# Antibody Fv variants against a Streptomyces DNA-binding protein

The target is a DNA-binding protein from Streptomyces, possibly a single domain of it.

Target sequence: MASQHLRPGHLTAEQTRQVLGITAGALRQLVYRGQLTRSGGTERHPCYAVADVTALVFKRRERKVA

Starting Fv: VH: QITLKESGPTLVKPTQTLTLTCTFSGFSLSTTGIAVSWIRQPPGKALEWLASIYSLDVKFYNPSLKSRLTVTKDTSKNQVVLTMTNMDPVDTATYYCARLDVLILDYWGQGTLVTVSS VL: DIQMTQSPSSLSTSVGDRVTITCRASQDIGRLLAWYQQKPGKAPKLLIYDASKLQSGVASRFSGSGSGTDFTFTISSLQPEDVATYFCQQLLTLEGTFGQGTKLEIK

Predicted complex (target, then binder):
């Protein structure tokens, strides 16, 4: 995928799924269910805020540790 | 058990290129969501993130140092290599590699002091 | 750039005392902050993430609080093994800026 100009503090969809350790399909499901919201880019090339990704990670770690 | 260890030169002259190797065990970079990060700490100063590399060769670099940094991996050897060009005395620091598990630096190497001087 | 300012830079206190260390961010980072412990000659160890959530395996005497720009790390009753440098990290941006640390010693 060609490198795109990202706003500071944002990740591409590919970067986001790598950081979260999930498939592209799982990322689409998170977005569909409203657990992660596009913060820029386009529908074809969405991007996500690092802050939102980090918050989701922390929420998921809390559930895992119970 | 997860371990990481930094190796490479401890003395580098100004303008030379630094190459450091992180050798790790107890995890693999073939697992998505896991990365190896490089962090440095100049004597008496704060830790500074340098670079991270993930399983699908997705890489992130500190923007202020990006032109000087290259990170690569050899998944079969459980190694990550950091290259930093045009070293200067202000780059004298302890260099750490660490495991990044979904944005959390949970296991760190012991670090290696790299001194840059004539 | 987000800057993280820790205080105090060093602290000497007695076993059993309550220890408080602060970290201030140059902008609002919500709760996206972690605290680390680094003993002399050892690797850093994650203690607290998301400002107040205790990492697995970390003693309950450690706690964190705060949001926005002002954060506090507390040891409720200092133990001899807690001699270390403690530092915060902002997780709002990829740079993940660290505070310069607080060196904790026992009198």
């Amino acid at each position: 995928m060609a490198s795109q100009h990202l706003r500071p503090g944002h990740l591409t969809a590919e970067q986001t799924r790598q950081v979260l350790g999930i498939t592209a399909g799982a990322l689409r499901q998170l977005v569909y269910r409203g657990q992660l919201t596009r913060s820029g880019g386009t529908e074809r090339h969405p991007c996500y805020a690092v802050a939102d990704v980090t918050a989701l990670v922390f929420k998921r770690r809390e559930r895992k540790v119970a | 058990q997860i371990t990481l260890k930094e190796s490479g030169p401890t003395l580098v002259k100004p303008t030379q290129t630094l190459t450091l190797t992180c050798t790790f065990s107890g995890f693999s970079l073939s697992t998505t969501g896991i990365a190896v990060s490089w962090i440095r700490q100049p004597p008496g100063k704060a830790l500074e993130w340098l670079a991270s590399i993930y399983s699908l060769d997705v890489k992130f670099y500190n923007p202020s140092l990006k032109s000087r940094l290259t990170v690569t991996k050899d998944t079969s050897k459980n190694q990550v290599v950091l290259t930093m060009t045009n070293m200067d005395p202000v780059d004298t620091a302890t260099y750490y590699c660490a495991r990044l598990d979904v944005l959390i630096l949970d296991y760190w190497g012991q670090g290696t002091l790299v001194t840059v001087s004539s | 750039d987000i800057q993280m300012t820790q205080s105090p830079s060093s602290l000497s206190t007695s076993v059993g005392d309550r220890v408080t260390i602060t970290c201030r961010a140059s902008q609002d980072i919500g709760r996206l902050l972690a605290w680390y412990q680094q003993k002399p000659g050892k690797a850093p160890k994650l203690l607290i993430y998301d400002a107040s959530k205790l990492q697995s395996g970390v003693a309950s005497r450690f706690s964190g609080s705060g949001s926005g720009t002002d954060f506090t790390f507390t040891i409720s009753s200092l133990q001899p093994e807690d001699v270390a440098t403690y530092f915060c990290q902002q997780l709002l941006t990829l740079e993940g800026t660290f505070g310069q640390g607080t060196k904790l010693e026992i009198k």

The site is mostly helical. Heavy CDR-H1 and CDR-H2 cover target L11, Q15, Q18, V19 and G21. The light chain lies mainly along target A51, T54, F58 and R61, and CDR-H3 reaches both patches.

Binder residues are labelled heavy or light and numbered sequentially along each chain. Structures and effects on binding alike come from a model's assessment of the interface, not from measurement. Each round edits the parent, the best design so far.

## Round 1: heavy T32->G / light K53->R

Heavy T32->G / light K53->R is predicted to leave binding about the same. Glycine gives up most of the threonine's contact with target G21. The arginine still meets target E62 but without the salt bridge, and light Q55 loses its hydrogen bond to target R61. These contacts appear dispensable. The start remains the parent.

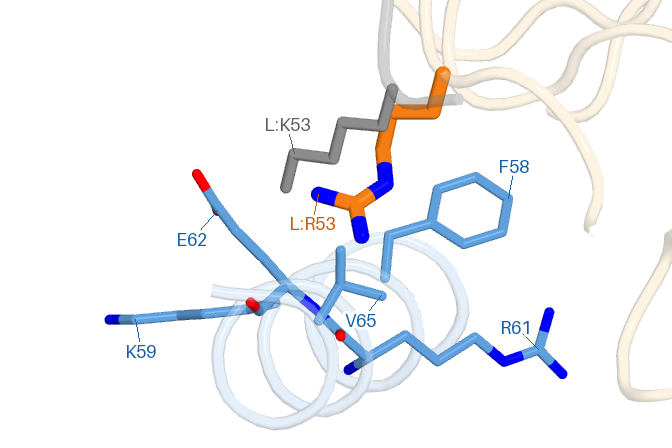
Light K53->R near target R61, E62 and V65, with the old side chain gray, the new one orange and target residues blue. In every panel, a dashed line is a polar contact in that particular model; a bond that most other predictions lack is treated as absent in the text.

## Round 2: heavy G33->D / light L32->A / light L91->Y

The predicted effect of heavy G33->D / light L32->A / light L91->Y is negative. In the parent, the glycine forms a backbone hydrogen bond with target Q18, and both leucines contact target T54 and F58. The variant cannot be placed reliably, so disturbed hydrophobic packing is only a possible cause.

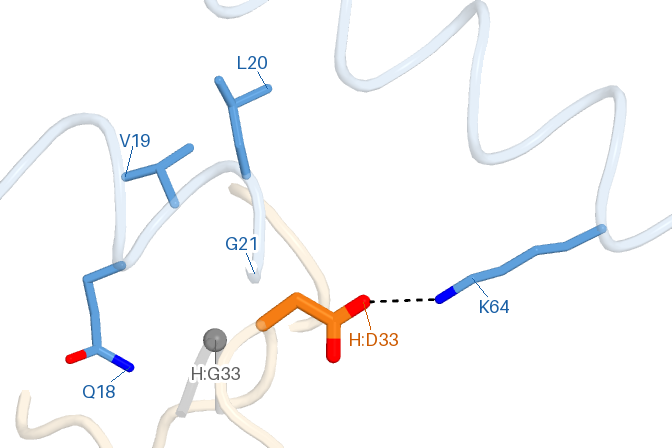
Heavy G33->D beside target Q18, V19 and G21.

## Round 3: heavy T32->G / heavy V102->N / light K53->R

Heavy T32->G / heavy V102->N / light K53->R is predicted to strengthen binding and becomes the parent. Heavy 102 exchanges contact with target V57 for a backbone hydrogen bond to R61, while light 53 moves from target E62 to V65. Only the asparagine separates this variant from round 1, suggesting that a polar residue suits this basic stretch.

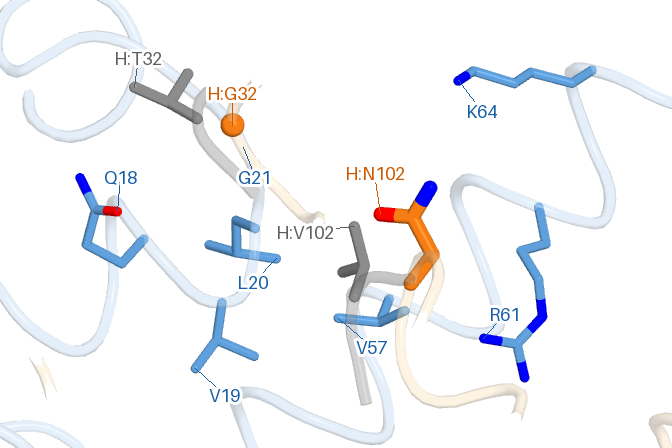
Heavy V102->N / heavy T32->G with target Q18, G21, V57 and R61.

## Round 4: heavy Y54->V / heavy V58->L

Binding is predicted to weaken sharply with heavy Y54->V / heavy V58->L. The parent's tyrosine rests against target Q18 and V19, and its valine against Q15 and Q18. No dependable pose emerges; losing the broad ring or crowding the helix with leucine could each contribute.

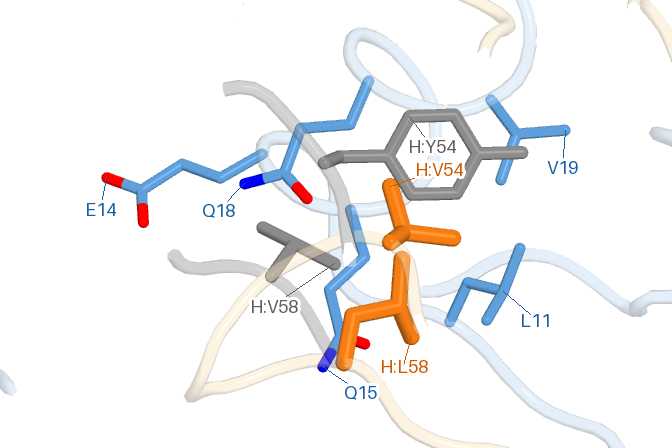
Heavy Y54->V / heavy V58->L facing target Q15, Q18 and V19.

## Round 5: heavy Y54->M / heavy L56->F / heavy L103->K

Heavy Y54->M / heavy L56->F / heavy L103->K has a negative predicted effect. The parent's heavy Y54 and L56 meet target Q18, while heavy L103 nestles among target V19, T54 and V57. A charge in that largely nonpolar space is plausibly costly, but the new pose is uncertain and no edit is isolated.

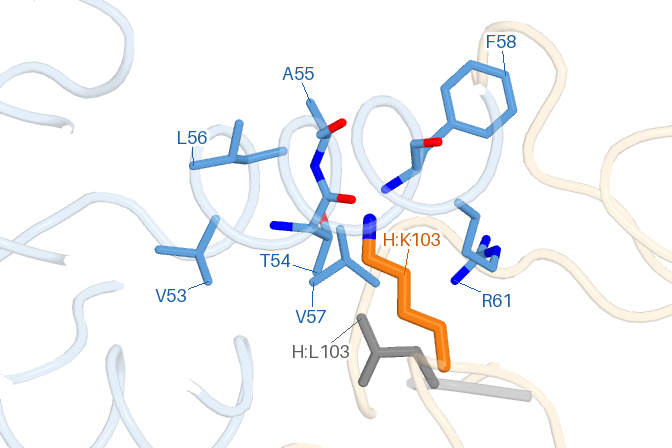
Heavy L103->K, overlaid on the parent's pose, near target T54, V57 and F58.

## Round 6: heavy L56->S / heavy F60->S / light L92->H

Heavy L56->S / heavy F60->S / light L92->H is predicted to weaken binding. Heavy S56 still hydrogen-bonds to target Q18, and light 92 switches its backbone bond from target T54 to A51. Heavy S60 loses the ring's contacts with target L11, Q15 and V19, a loss that new contacts elsewhere may not repay.

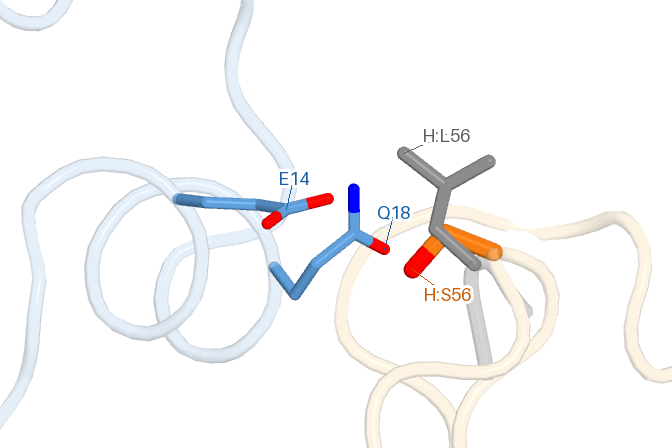
Heavy L56->S beside target E14 and Q18.

## Round 7: heavy Y54->T / light D50->V

For heavy Y54->T / light D50->V, the predicted effect is strongly negative. The edits remove the ring over target Q18 and V19, along with an aspartate that touches target F58 and pairs with R61. Both patches may suffer, though the variant's placement is unresolved.

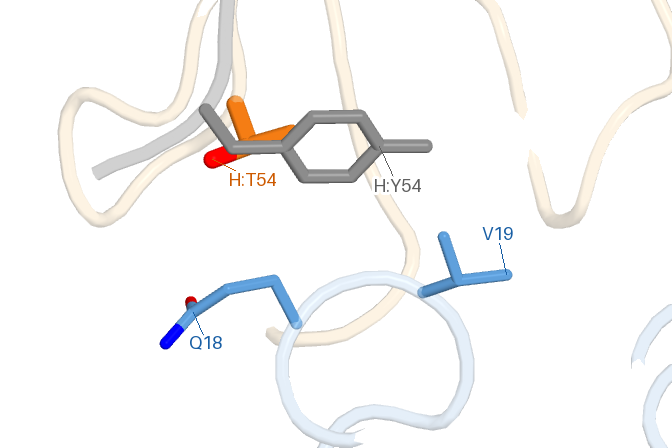
Heavy Y54->T with target Q18 and V19.

## Round 8: heavy G33->T / heavy V58->R

Heavy G33->T / heavy V58->R is predicted to weaken binding greatly. In the parent, the glycine backbone bonds to target Q18 and the valine lies against Q15 and Q18. The larger replacements may fit poorly so near the helix, but there is no trustworthy pose to confirm this.

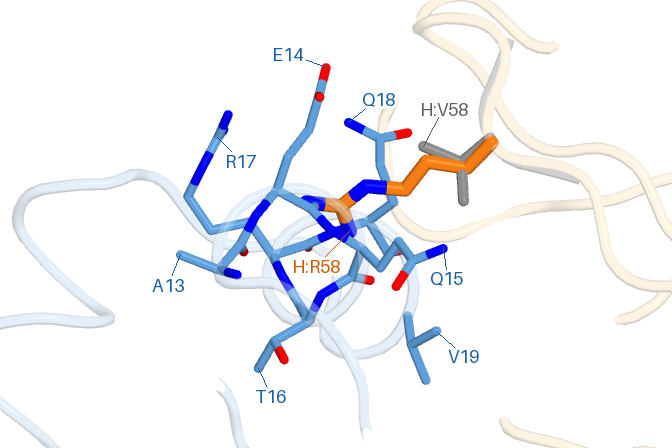
Heavy V58->R, overlaid on the parent's pose, near target E14, Q15 and Q18.

## Round 9: heavy N102->D

The predicted effect of heavy N102->D is positive, and the edit carries forward. Where asparagine makes a backbone hydrogen bond to target R61, aspartate contacts V57 and R61 and forms salt bridges with R61 and K64. The two side chains are nearly the same size, so charge complementarity is the likely reason.

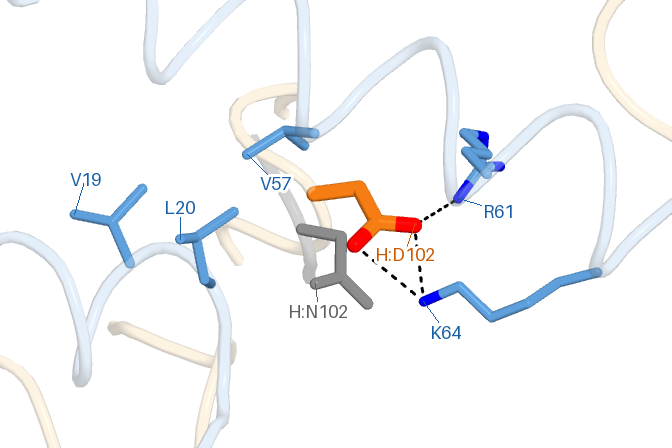
Heavy N102->D among target V57, R61 and K64.

## Round 10: heavy Y54->W / heavy L56->Y

With heavy Y54->W / heavy L56->Y, binding is predicted to weaken substantially. Tryptophan still covers target Q18 and V19, and the new tyrosine touches Q18. However, heavy 55 and 56 lose their backbone hydrogen bonds to Q18, and heavy F60 leaves V19. The bulkier rings may disturb the loop's fit.

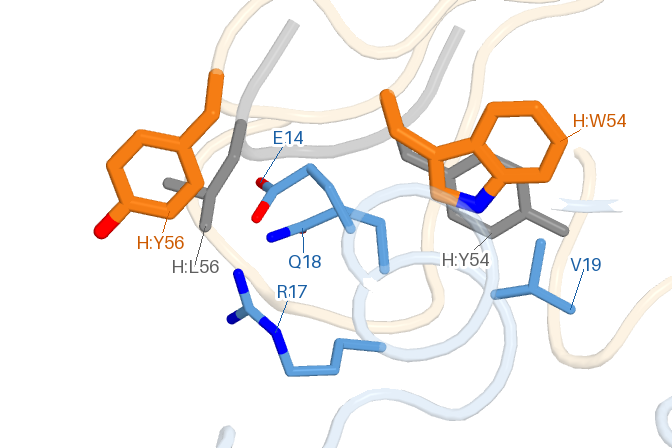
Heavy Y54->W / heavy L56->Y near target R17, Q18 and V19.

## Round 11: heavy Y54->H / heavy V58->T

Heavy Y54->H / heavy V58->T has a large negative predicted effect. The parent's tyrosine and valine together cover target E14, Q15, Q18 and V19. A smaller ring and a more polar side chain may pack less well there, although the new contacts cannot be assigned.

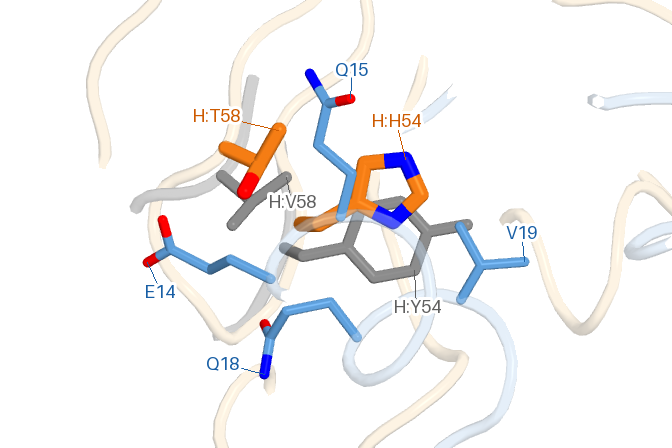
Heavy Y54->H / heavy V58->T, overlaid on the parent's pose, with target E14, Q15, Q18 and V19.

## Round 12: heavy L56->K / light R31->L

Heavy L56->K / light R31->L is predicted to strengthen binding, and both edits enter the parent. Lysine preserves the packing and backbone bond at target Q18. Light L31 reaches target F58, whereas the arginine has no stable contact. Elsewhere, light D50 pairs with target R61, heavy D102 shifts a salt bridge from R61 to R60, and heavy G33 and S55 lose their bonds to Q18. Hydrophobic cover on F58 may explain the gain, but neither edit is tested alone.

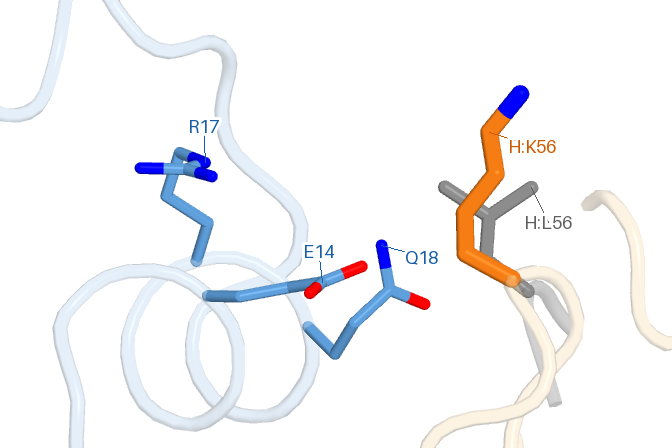
Heavy L56->K beside target E14, R17 and Q18.

## Round 13: heavy K59->Q / light R53->Q / light L91->V

The predicted effect is negative for heavy K59->Q / light R53->Q / light L91->V. Light 53 loses target V65, and the faint contacts of heavy 59 with target Q4 and light 91 with R61 disappear. Heavy D102 also stops packing against R61. Several small losses may add up.

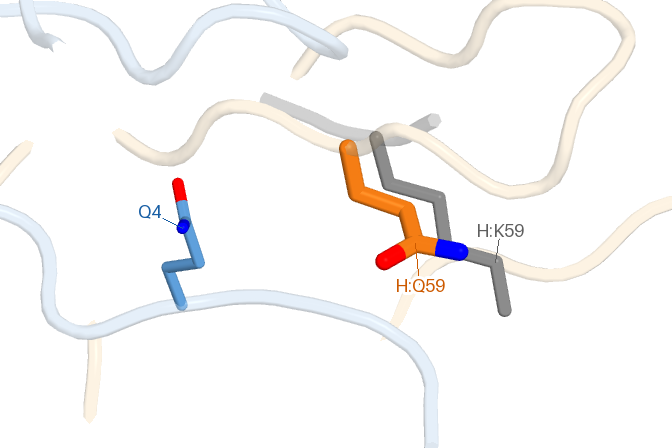
Heavy K59->Q near target Q4.

## Round 14: heavy G33->N / heavy K59->E / heavy I104->L

Heavy G33->N / heavy K59->E / heavy I104->L has a neutral predicted effect, so the parent stands. Asparagine, like glycine, only grazes the target around Q18 to G21. Glutamate drops a marginal contact with target Q4, and leucine keeps the contact with R61. In this parent, heavy 33 apparently need not be glycine.

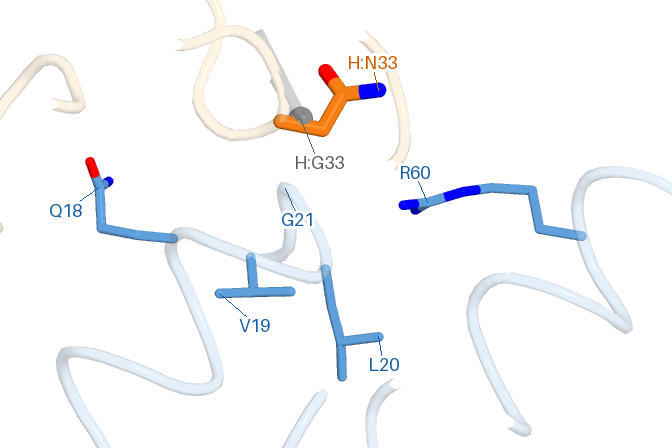
Heavy G33->N with target Q18, V19, L20, G21 and R60.

## Round 15: heavy L103->V

Heavy L103->V alone is predicted to weaken binding severely. Leucine spans target V19, T54 and V57, while valine meets F58 and R61 in a shifted pose. Heavy Y54 and K56 lose interactions with target Q18, which now bonds to heavy L29, S30 and T31. Leucine's extra reach probably keeps the Fv aligned across both patches.

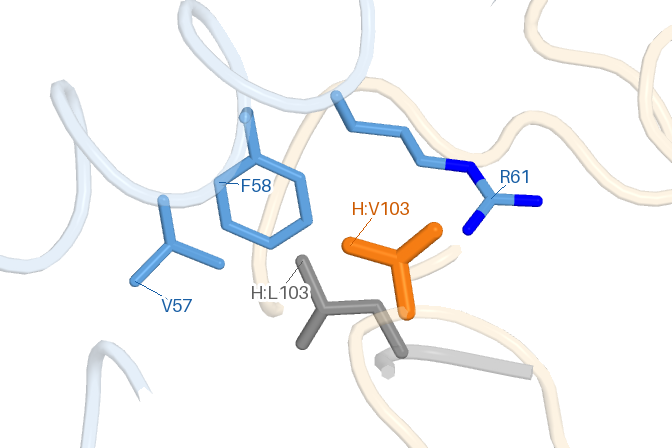
Heavy L103->V, with the parent overlaid on the variant's pose, near target V57, F58 and R61.

## Round 16: heavy Y54->I / light Y49->T

A strongly negative effect is predicted for heavy Y54->I / light Y49->T. The parent's heavy tyrosine lies against target Q18 and V19, and its light framework tyrosine against R61. Shorter, branched side chains may not replace these flat surfaces, though the variant's pose remains uncertain.

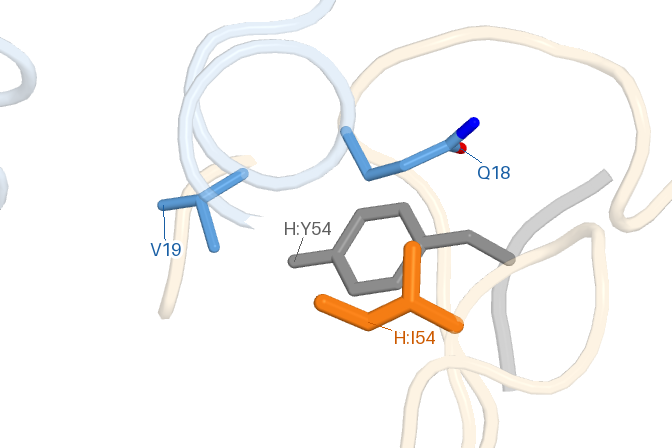
Heavy Y54->I beside target Q18 and V19.

## Round 17: heavy Y54->Q / heavy F60->L

Heavy Y54->Q / heavy F60->L is predicted to weaken binding markedly. The edits remove the rings that cover target L11, Q15, Q18 and V19. Lost aromatic packing is a reasonable inference, but the modelled complex is too uncertain to show it.

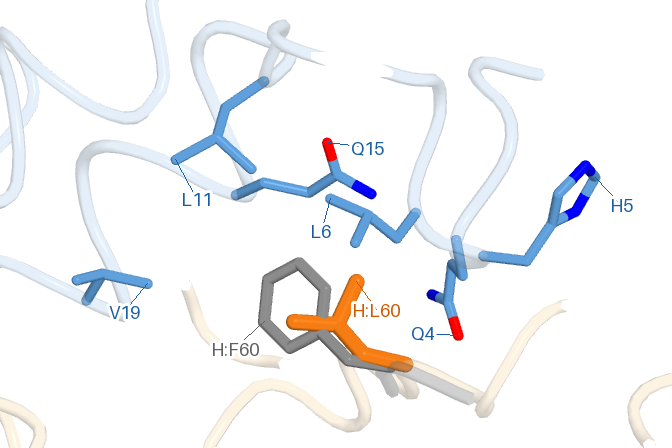
Heavy F60->L, overlaid on the parent's pose, near target L11, Q15 and V19.

## Overall design and target preferences

The best design is the round 12 variant, carrying heavy T32->G / heavy L56->K / heavy V102->D / light R31->L / light K53->R. It is predicted to bind far more strongly than the start, and its interface is modelled with confidence.

Final Fv: VH: QITLKESGPTLVKPTQTLTLTCTFSGFSLSTGGIAVSWIRQPPGKALEWLASIYSKDVKFYNPSLKSRLTVTKDTSKNQVVLTMTNMDPVDTATYYCARLDDLILDYWGQGTLVTVSS VL: DIQMTQSPSSLSTSVGDRVTITCRASQDIGLLLAWYQQKPGKAPKLLIYDASRLQSGVASRFSGSGSGTDFTFTISSLQPEDVATYFCQQLLTLEGTFGQGTKLEIK

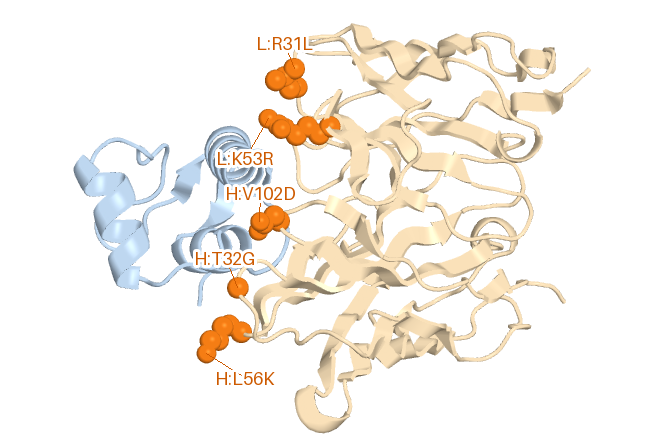
The whole final complex, with the target pale blue, the binder pale orange and side chains that differ from the start as orange spheres.

The predictions most clearly favor two CDR-H3 features, each supported by a single edit: an acidic residue at heavy 102 facing target R60, R61 and K64, and leucine at heavy 103 bridging target V19, T54 and V57.

Evidence elsewhere comes from combined edits. Along target L11 to V19, the predictions favor aromatic heavy Y54 and F60 and compact heavy V58, with heavy K56 keeping a backbone bond to Q18. On the other patch, they favor hydrophobic light L31 and L32 against target F58, and aromatic light Y49 and acidic D50 against R61.

They disfavor shortening heavy 103, and possibly charging it, as well as bulky rings at heavy 56 and stripping cover from target F58. Replacing heavy Y54 also looks risky: although it is never edited alone, every variant lacking it is predicted to bind more weakly.